User: The target is the sulfur carrier subunit of molybdopterin synthase from Alphaproteobacteria, and the binder is a 69-residue minibinder.

Target sequence: MKILYFAQLKESIGKDEDIIDFSSEISVNQLIQELILKGEKYRKSFKEIKNMRCAVNCEYITNYDKLLKNKDEIAFFPPVTGG

Starting binder: SPEARLQARVVAAVRKVVNEMRDAVENNPDPEKLNKLFKKILRLIRKYGYSKESEALLLEAISYLDMVR

In silico complex, binder last:
């Protein structure tokens, strides 16, 4: 599973992407919990999951119970701060 | 340089799609159409790379998606 980080997430995590595979299908919510366990930078970056924006295979999604496969590509974007 | 020219073309292509999204929100908002346009943006960025200019455009695109949710 390829995970892409955009904008401020890329800077706070310190990398553009992760490649992580799982033994079974997991939800977007479960993926976020696994990423939080990777370290403090992830935990701080993902502290407000409800405000995070997500795309799966370039499709913008709002249902974080969506199940993911290891072939999927997941992009995370921070909340838009318009001022 | 060829790389700089490529990136300028990528930014221009992304900007064109973002402008199309803005026009759709203003005239005839349709979440499905906006999602398709956003998909085009992500495909361009995945294929040709991410720059500071395309990052700003991507965040603008997300703001339009949020307006119709």
């Amino acid at each position: 599973m390829k995970i892409l980080y955009f904008a401020q997430l890329k800077e706070s995590i310190g990398k553009d992407e992760d490649i992580i595979d799982f033994s079974s299908e997991i939800s977007v919510n479960q993926l976020i919990q696994e990423l939080i366990l990777k370290g403090e930078k992830y935990r701080k970056s993902f502290k407000e999951i409800k405000n995070m924006r997500c795309a799966v295979n370039c499709e913008y999604i709002t249902n974080y119970d969506k199940l993911l496969k290891n072939k999927d590509e997941i992009a995370f974007f921070p909340p838009v701060t318009g001022g | 340089s060829p790389e700089a020219r490529l990136q300028a073309r990528v930014v221009a292509a992304v900007r064109k799609v973002v402008n199309e999204m803005r026009d759709a929100v203003e005239n005839n908002p349709d979440p499905e159409k906006l999602n398709k346009l956003f998909k085009k943006i992500l495909r361009l960025i995945r294929k040709y790379g991410y720059s500071k200019e395309s990052e700003a455009l991507l965040l603008e695109a997300i703001s339009y998606l949020d307006m119709v949710r």

What is the site like?

Reply: The target's strands present Leu4, Phe6 and Phe77 alongside charged Arg53 and Glu73, while its loops contribute Ala7, Cys58 and Tyr60. The binder's second and third helices lie against this surface. All structures and outcomes here are computed predictions, not laboratory measurements.

User: Binder Arg46 touches target Leu4 and forms a salt bridge with Glu73; binder Leu58 rests on target Phe6 and Phe77. Does Arg46Ile with Leu58Ile gain or lose affinity?

Reply: Neither; predicted affinity is about the same, so the starting design stays. Both isoleucines keep the nonpolar contacts, and the lost salt bridge appears dispensable.

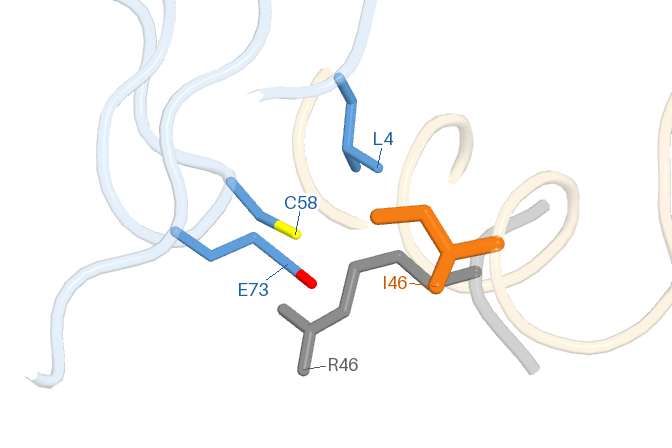
Arg46Ile near target Leu4, Cys58 and Glu73, with the old side chain gray, the new one orange and target residues blue. In every panel, a dashed line is a polar contact in that particular model; the text goes by what most predictions agree on, which may be fewer bonds.

User: Binder Lys39 lies against target Cys58. Does Lys39Met sacrifice binding strength?

Reply: Yes, predicted strength drops. No reliable bound arrangement emerges, so contacts cannot explain why.

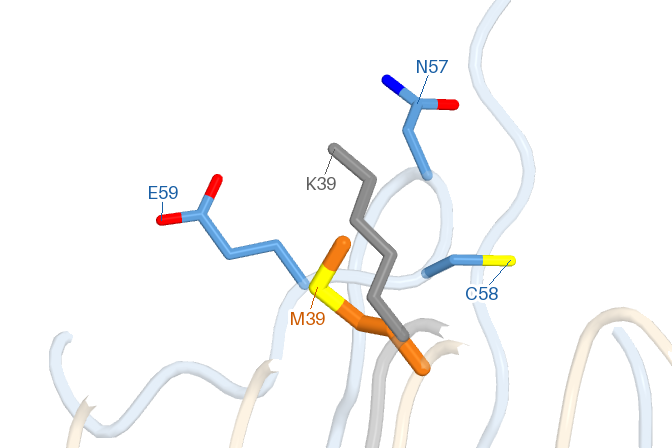
Lys39Met near target Asn57, Cys58 and Glu59.

User: Binder Arg69 touches target Tyr60 and Thr62, hydrogen-bonding to the former, near target Arg53. True or false: Arg69Gln together with Arg46Ile strengthens binding.

Reply: True, predicted binding improves greatly, making this the best design so far. Ile46 keeps target Leu4, and Gln69 rests on target Tyr60. Removing a positive charge beside target Arg53 plausibly relieves repulsion, though neither substitution is tested alone.

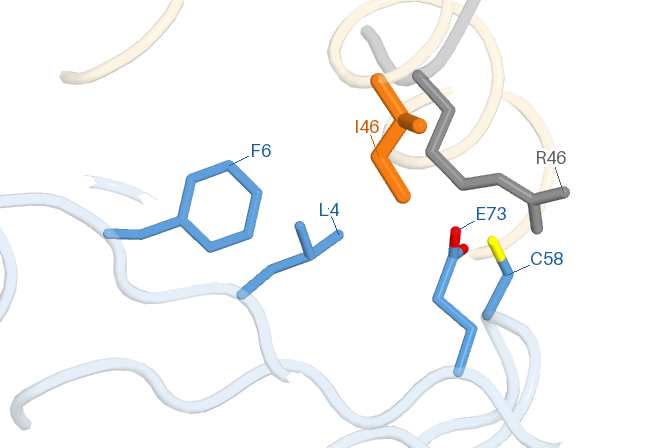
Arg46Ile near target Leu4, Phe6, Cys58 and Glu73.

User: In that design, binder Lys39 meets target Cys58 and Glu59, while binder Asp66 pairs with target Arg53 and hydrogen-bonds to Tyr60. Is Lys39Val with Asp66Ile better, worse or the same?

Reply: Far worse in the predictions, with no dependable placement of the binder. Nonpolar side chains cannot replace the salt bridges to target Glu59 and Arg53, which may explain it.

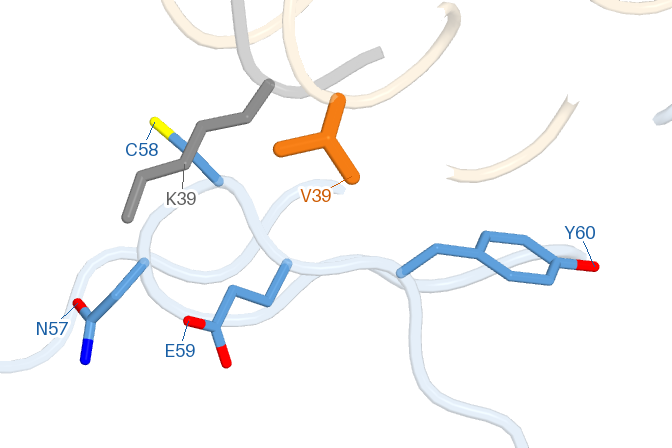
Lys39Val near target Cys58, Glu59 and Tyr60.

User: Binder Leu42 touches target Phe6, Cys58 and Phe77, and binder Leu65 touches target Tyr60. Does Leu42Val with Leu65Val gain or lose affinity?

Reply: It loses a great deal of predicted affinity. Val65 still meets target Tyr60, but Val42 keeps only Cys58. Valine is probably too short to reach the two phenylalanines, although either substitution could contribute.

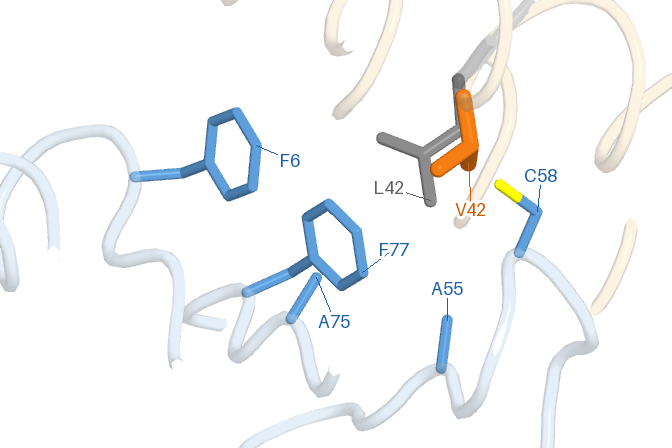
Leu42Val near target Phe6, Cys58 and Phe77.

User: Binder Pro31, in the second helix, has no consistent target contact. Does Pro31Tyr sacrifice strength?

Reply: No, predicted strength improves, and the substitution is carried forward. Tyr31 settles against target Tyr60, which also gains binder Ile62 while slipping away from binder Gln69. The added packing may help, as may replacing a proline in a helix.

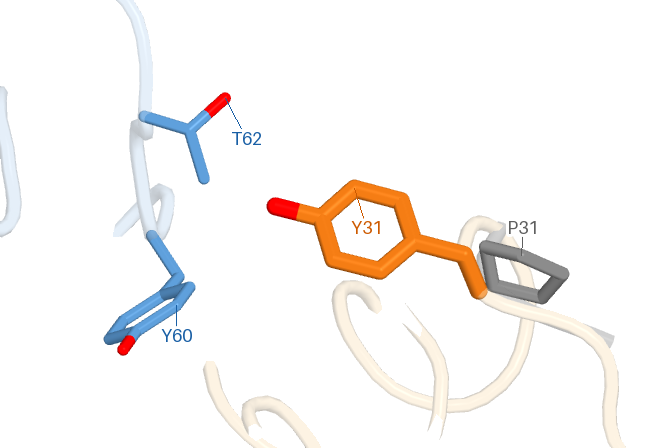
Pro31Tyr near target Tyr60 and Thr62.

User: Binder Glu55 hydrogen-bonds to the backbone of target Ala7 and pairs with Lys10; binder Leu65 touches target Tyr60. True or false: Glu55Ile with Leu65Trp strengthens binding.

Reply: False; predicted binding is much weaker, and the binder's position becomes uncertain. Losing glutamate's polar anchors or adding tryptophan's bulk could be responsible.

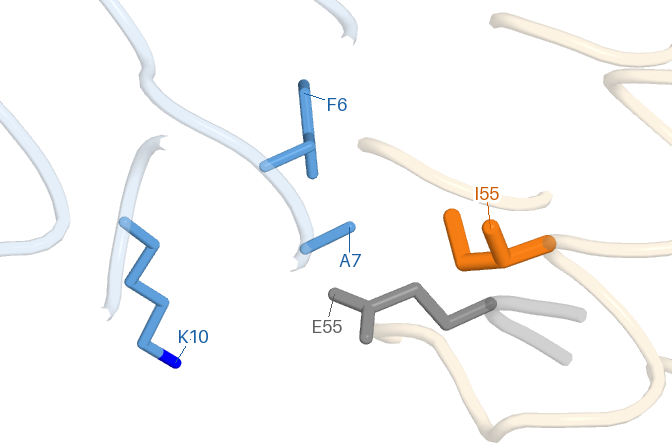
Glu55Ile near target Phe6, Ala7 and Lys10.

User: Binder Leu42 and Leu58 both cover target Phe6 and Phe77. How does Leu42Ala with Leu58Phe compare with the best design so far?

Reply: It is predicted to bind worse. Ala42 retains only target Cys58 and Phe58 only target Phe77, while binder Tyr31 and Asn35 leave target Tyr60. Enlarging one side chain apparently does not compensate for shrinking the other.

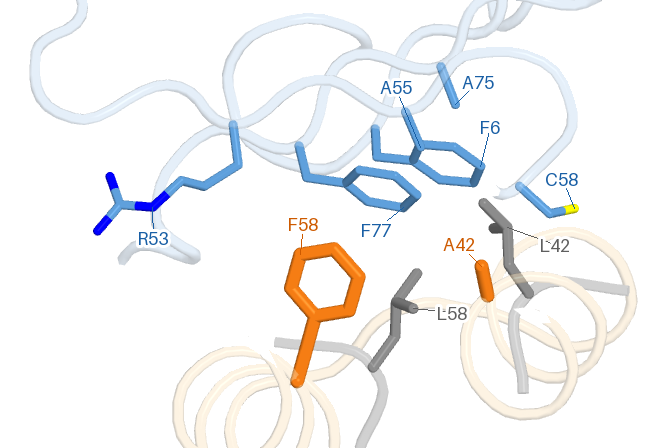
Leu42Ala and Leu58Phe near target Phe6, Cys58 and Phe77.

User: Binder Asn35 hydrogen-bonds to the backbone of target Tyr60, and binder Ile46 touches target Leu4. Does Asn35Gln with Ile46Lys gain or lose affinity?

Reply: It loses predicted affinity, although Gln35 keeps the hydrogen bond and Lys46 forms a salt bridge with target Glu73. Lost packing elsewhere, including binder Tyr31 on target Tyr60 and binder Arg43 on target Cys58, may outweigh that bridge.

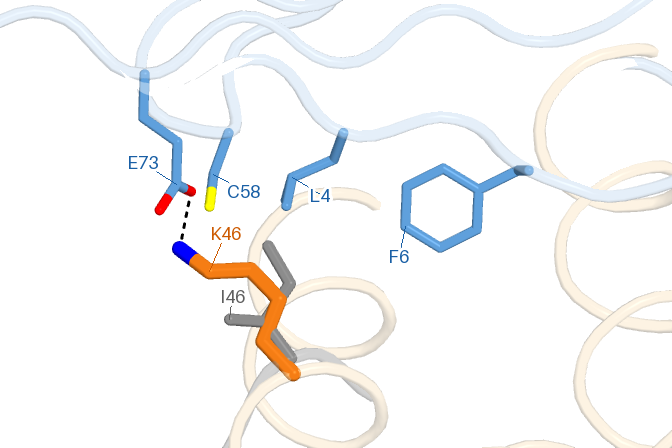
Ile46Lys near target Leu4, Cys58 and Glu73.

User: Binder Gln69 only grazes target Tyr60 and Thr62, while binder Asn35 holds that backbone hydrogen bond. Does Asn35Ile with Gln69Phe sacrifice strength?

Reply: Yes, computed strength falls. Phe69 lies against target Tyr60, but Ile35 hardly reaches it, and binder Tyr31 and Ile62 lose it. Isoleucine's side chain cannot make the hydrogen bond, which may be part of the cost.

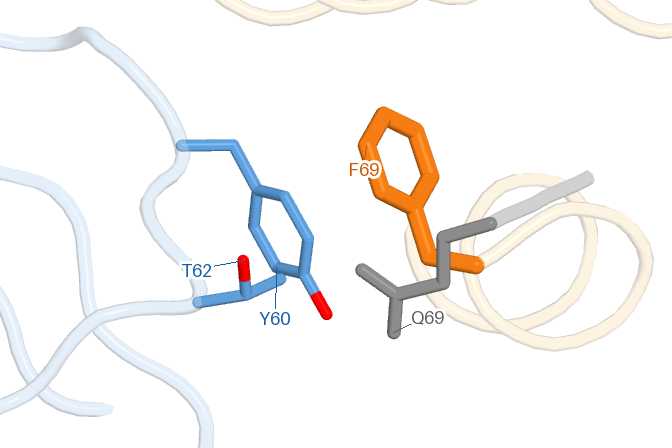
Gln69Phe near target Tyr60 and Thr62.

User: Binder Arg43 touches target Cys58, and binder Leu65 touches target Tyr60. True or false: Arg43Lys with Leu65Arg strengthens binding.

Reply: False; modelled binding is far weaker. Lys43 keeps its contact, but the binder shifts, Arg65 merely brushes target Tyr60, and binder Tyr31 and Asn35 let go of it. A charged side chain may suit leucine's spot poorly, though the two effects are not separated.

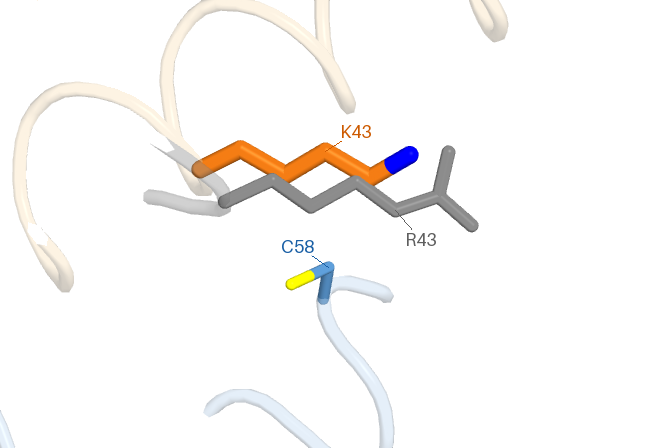
Arg43Lys near target Cys58.

User: Binder Tyr31 rests on target Tyr60. Is Tyr31Leu better, worse or the same?

Reply: Worse, by prediction. Leu31 finds no lasting contact, and binder Asn35 loses its hold on target Tyr60. This suggests that tyrosine offers more than simply replacing proline.

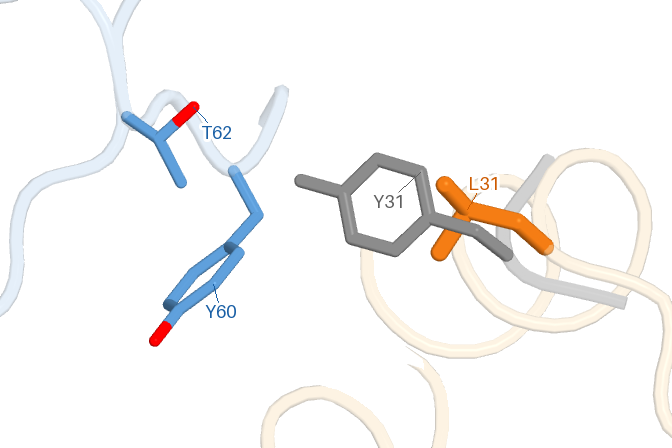
Tyr31Leu near target Tyr60 and Thr62.

User: Binder Leu65 also rests on target Tyr60. Does Leu65Trp alone gain or lose affinity?

Reply: Neither; expected affinity is roughly conserved, and Leu65 stays. Trp65 keeps the contact, but the binder shifts. Its Tyr31 and Asn35 leave target Tyr60, perhaps offset by its Leu42 reaching target Glu59 and Tyr60 and its Ile45 reaching target Phe77. This implicates Glu55Ile in the earlier paired loss.

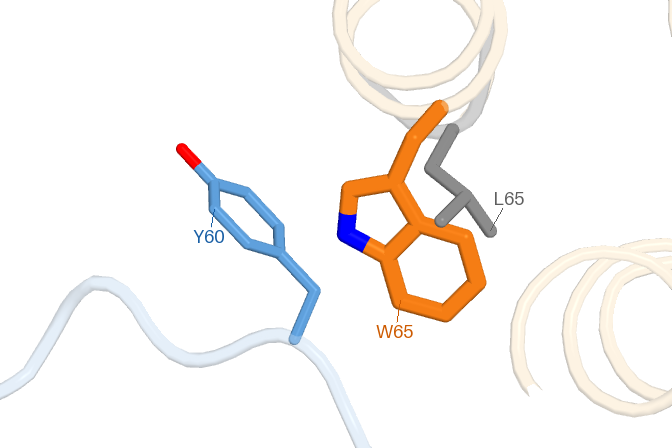
Leu65Trp near target Tyr60, with the old binder laid onto the new pose.

User: Binder Phe38 contacts target Tyr60 and Phe77. Does Phe38Tyr sacrifice strength?

Reply: Yes, predicted strength falls sharply, leaving no trustworthy bound structure. The only addition is a hydroxyl, which probably lacks room or a hydrogen-bond partner among these rings.

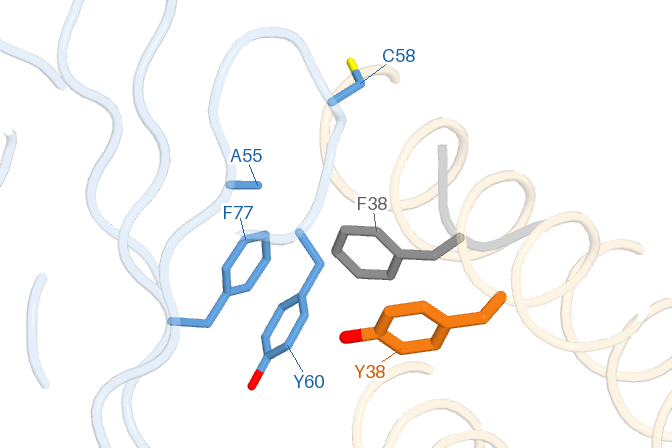
Phe38Tyr near target Ala55, Tyr60 and Phe77.

User: Binder Leu42 sits on target Phe6, Cys58 and Phe77, whereas binder Met67 has no regular target partner. True or false: Leu42Glu with Met67His strengthens binding.

Reply: False; predicted binding gets much weaker. Glu42 loses both rings and lies near the negative charge of target Glu73, while His67 stays off the interface. Placing an acid in this nonpolar patch is the likelier cause.

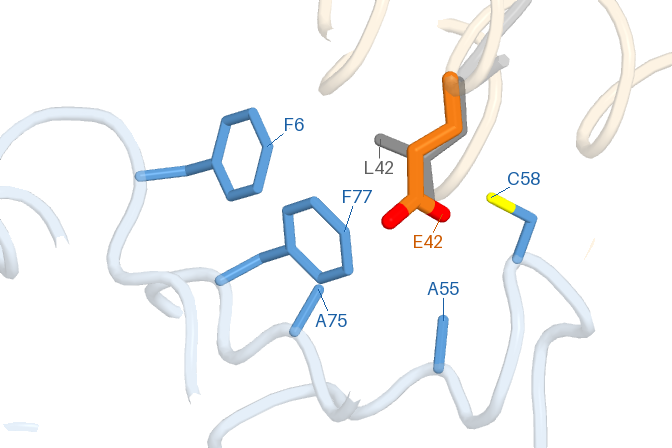
Leu42Glu near target Phe6, Cys58 and Phe77.

User: Binder Lys39 still touches target Cys58. Is Lys39Met better, worse or the same when made in the best design so far?

Reply: Predicted binding is again worse. Met39 touches target Cys58 and Glu59, so lost packing does not explain it. Lysine's positive charge may matter near that glutamate.

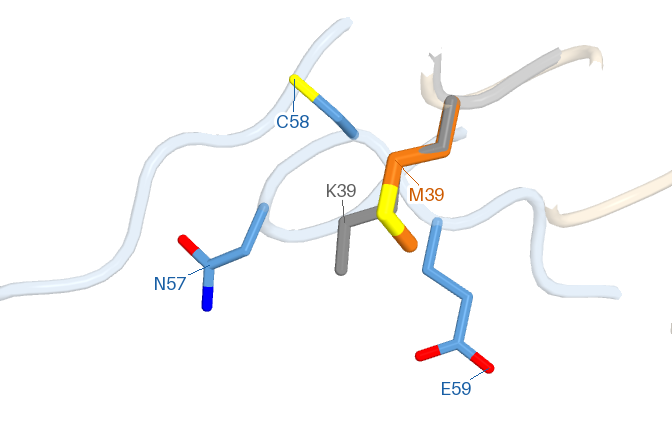
Lys39Met beside target Asn57, Cys58 and Glu59.

User: In the binder's loops, Asn28 has no stable target contact, and Tyr50 now touches and hydrogen-bonds to target Lys10. Does Asn28Ala with Tyr50Ala gain or lose affinity?

Reply: It gains predicted affinity and becomes the best design so far. Ala50 scarcely reaches target Lys10, binder Leu59 picks up target Pro78, and binder Tyr31 loses target Tyr60. These contacts do not clearly explain the gain, and neither substitution can be credited alone.

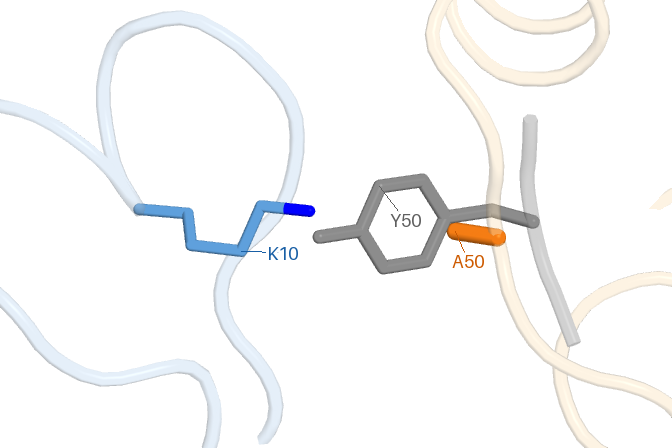
Tyr50Ala near target Lys10.

User: Binder Asn35 still bonds to the backbone of target Tyr60, and binder Leu58 covers target Phe6 and Phe77. Does Asn35Gln with Leu58Ile sacrifice strength?

Reply: No, predicted strength is about preserved, though the variant is not carried forward. Gln35 keeps the hydrogen bond. Ile58 retains only target Phe77, but binder Ala50 now meets target Phe6, possibly compensating.

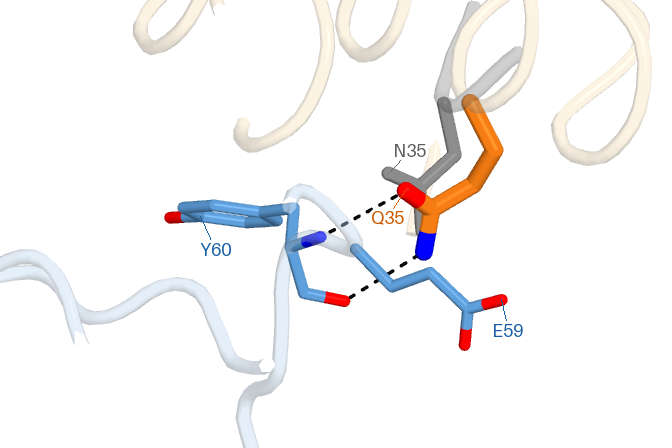
Asn35Gln near target Glu59 and Tyr60.

User: Binder Leu58 therefore remains on those two rings. True or false: Leu58Glu strengthens binding.

Reply: False; computed binding is far weaker, and the binder cannot be placed reliably. Burying a charge against target Phe6 and Phe77 is probably too costly.

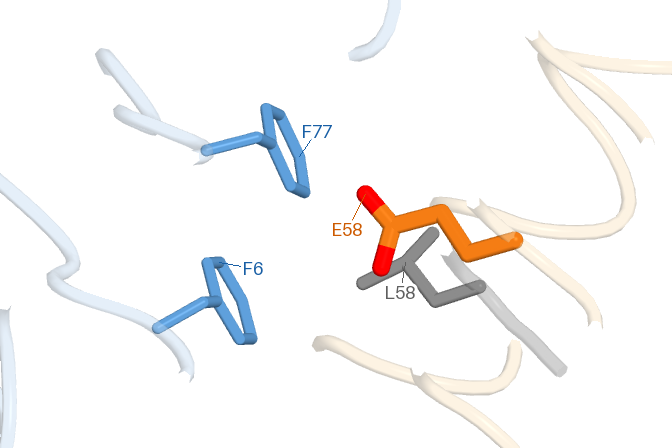
Leu58Glu near target Phe6 and Phe77.

User: Which design is best overall?

Reply: The one carrying Asn28Ala, Pro31Tyr, Arg46Ile, Tyr50Ala and Arg69Gln. It is predicted to bind far better than the start, with a confidently modelled interface.

Its sequence: SPEARLQARVVAAVRKVVNEMRDAVENAPDYEKLNKLFKKILRLIIKYGASKESEALLLEAISYLDMVQ

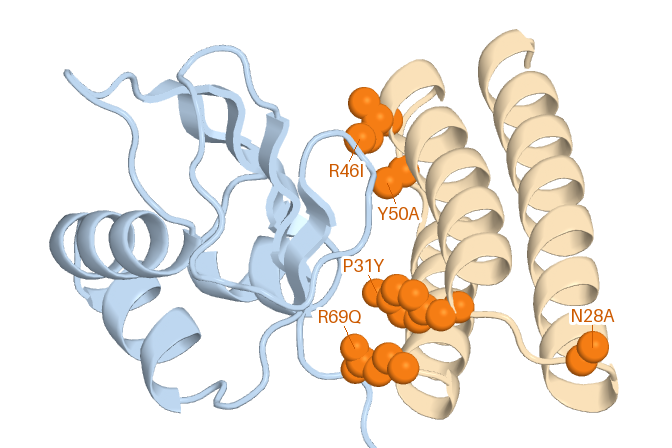
The whole final complex, with the target pale blue, the binder pale orange and side chains that differ from the start as orange spheres.

User: What does this target want from a binder?

Reply: The predictions favor a nonpolar core, with binder Phe38, Leu42, Leu58 and Ile62 covering the patch around target Phe6 and Phe77, and a sizeable hydrophobic residue at binder position 65 against target Tyr60. Tyrosine is preferred to proline or leucine at binder position 31, although its contact does not persist in the final design.

Around that core, they favor matched polar groups: an amide at binder position 35 for the backbone of target Tyr60, binder Lys39 near target Glu59, binder Glu55 for target Ala7 and Lys10, and binder Asp66 for target Arg53. Binder Ile46 with Gln69, and Ala28 with Ala50, are favored as pairs, and a salt bridge to target Glu73 appears unnecessary.

They disfavor a hydroxyl on binder Phe38, methionine at 39 and an acid at 58. Paired substitutions also argue, less directly, against short or acidic side chains at 42, arginine at 65, and nonpolar replacements at 35, 55 and 66.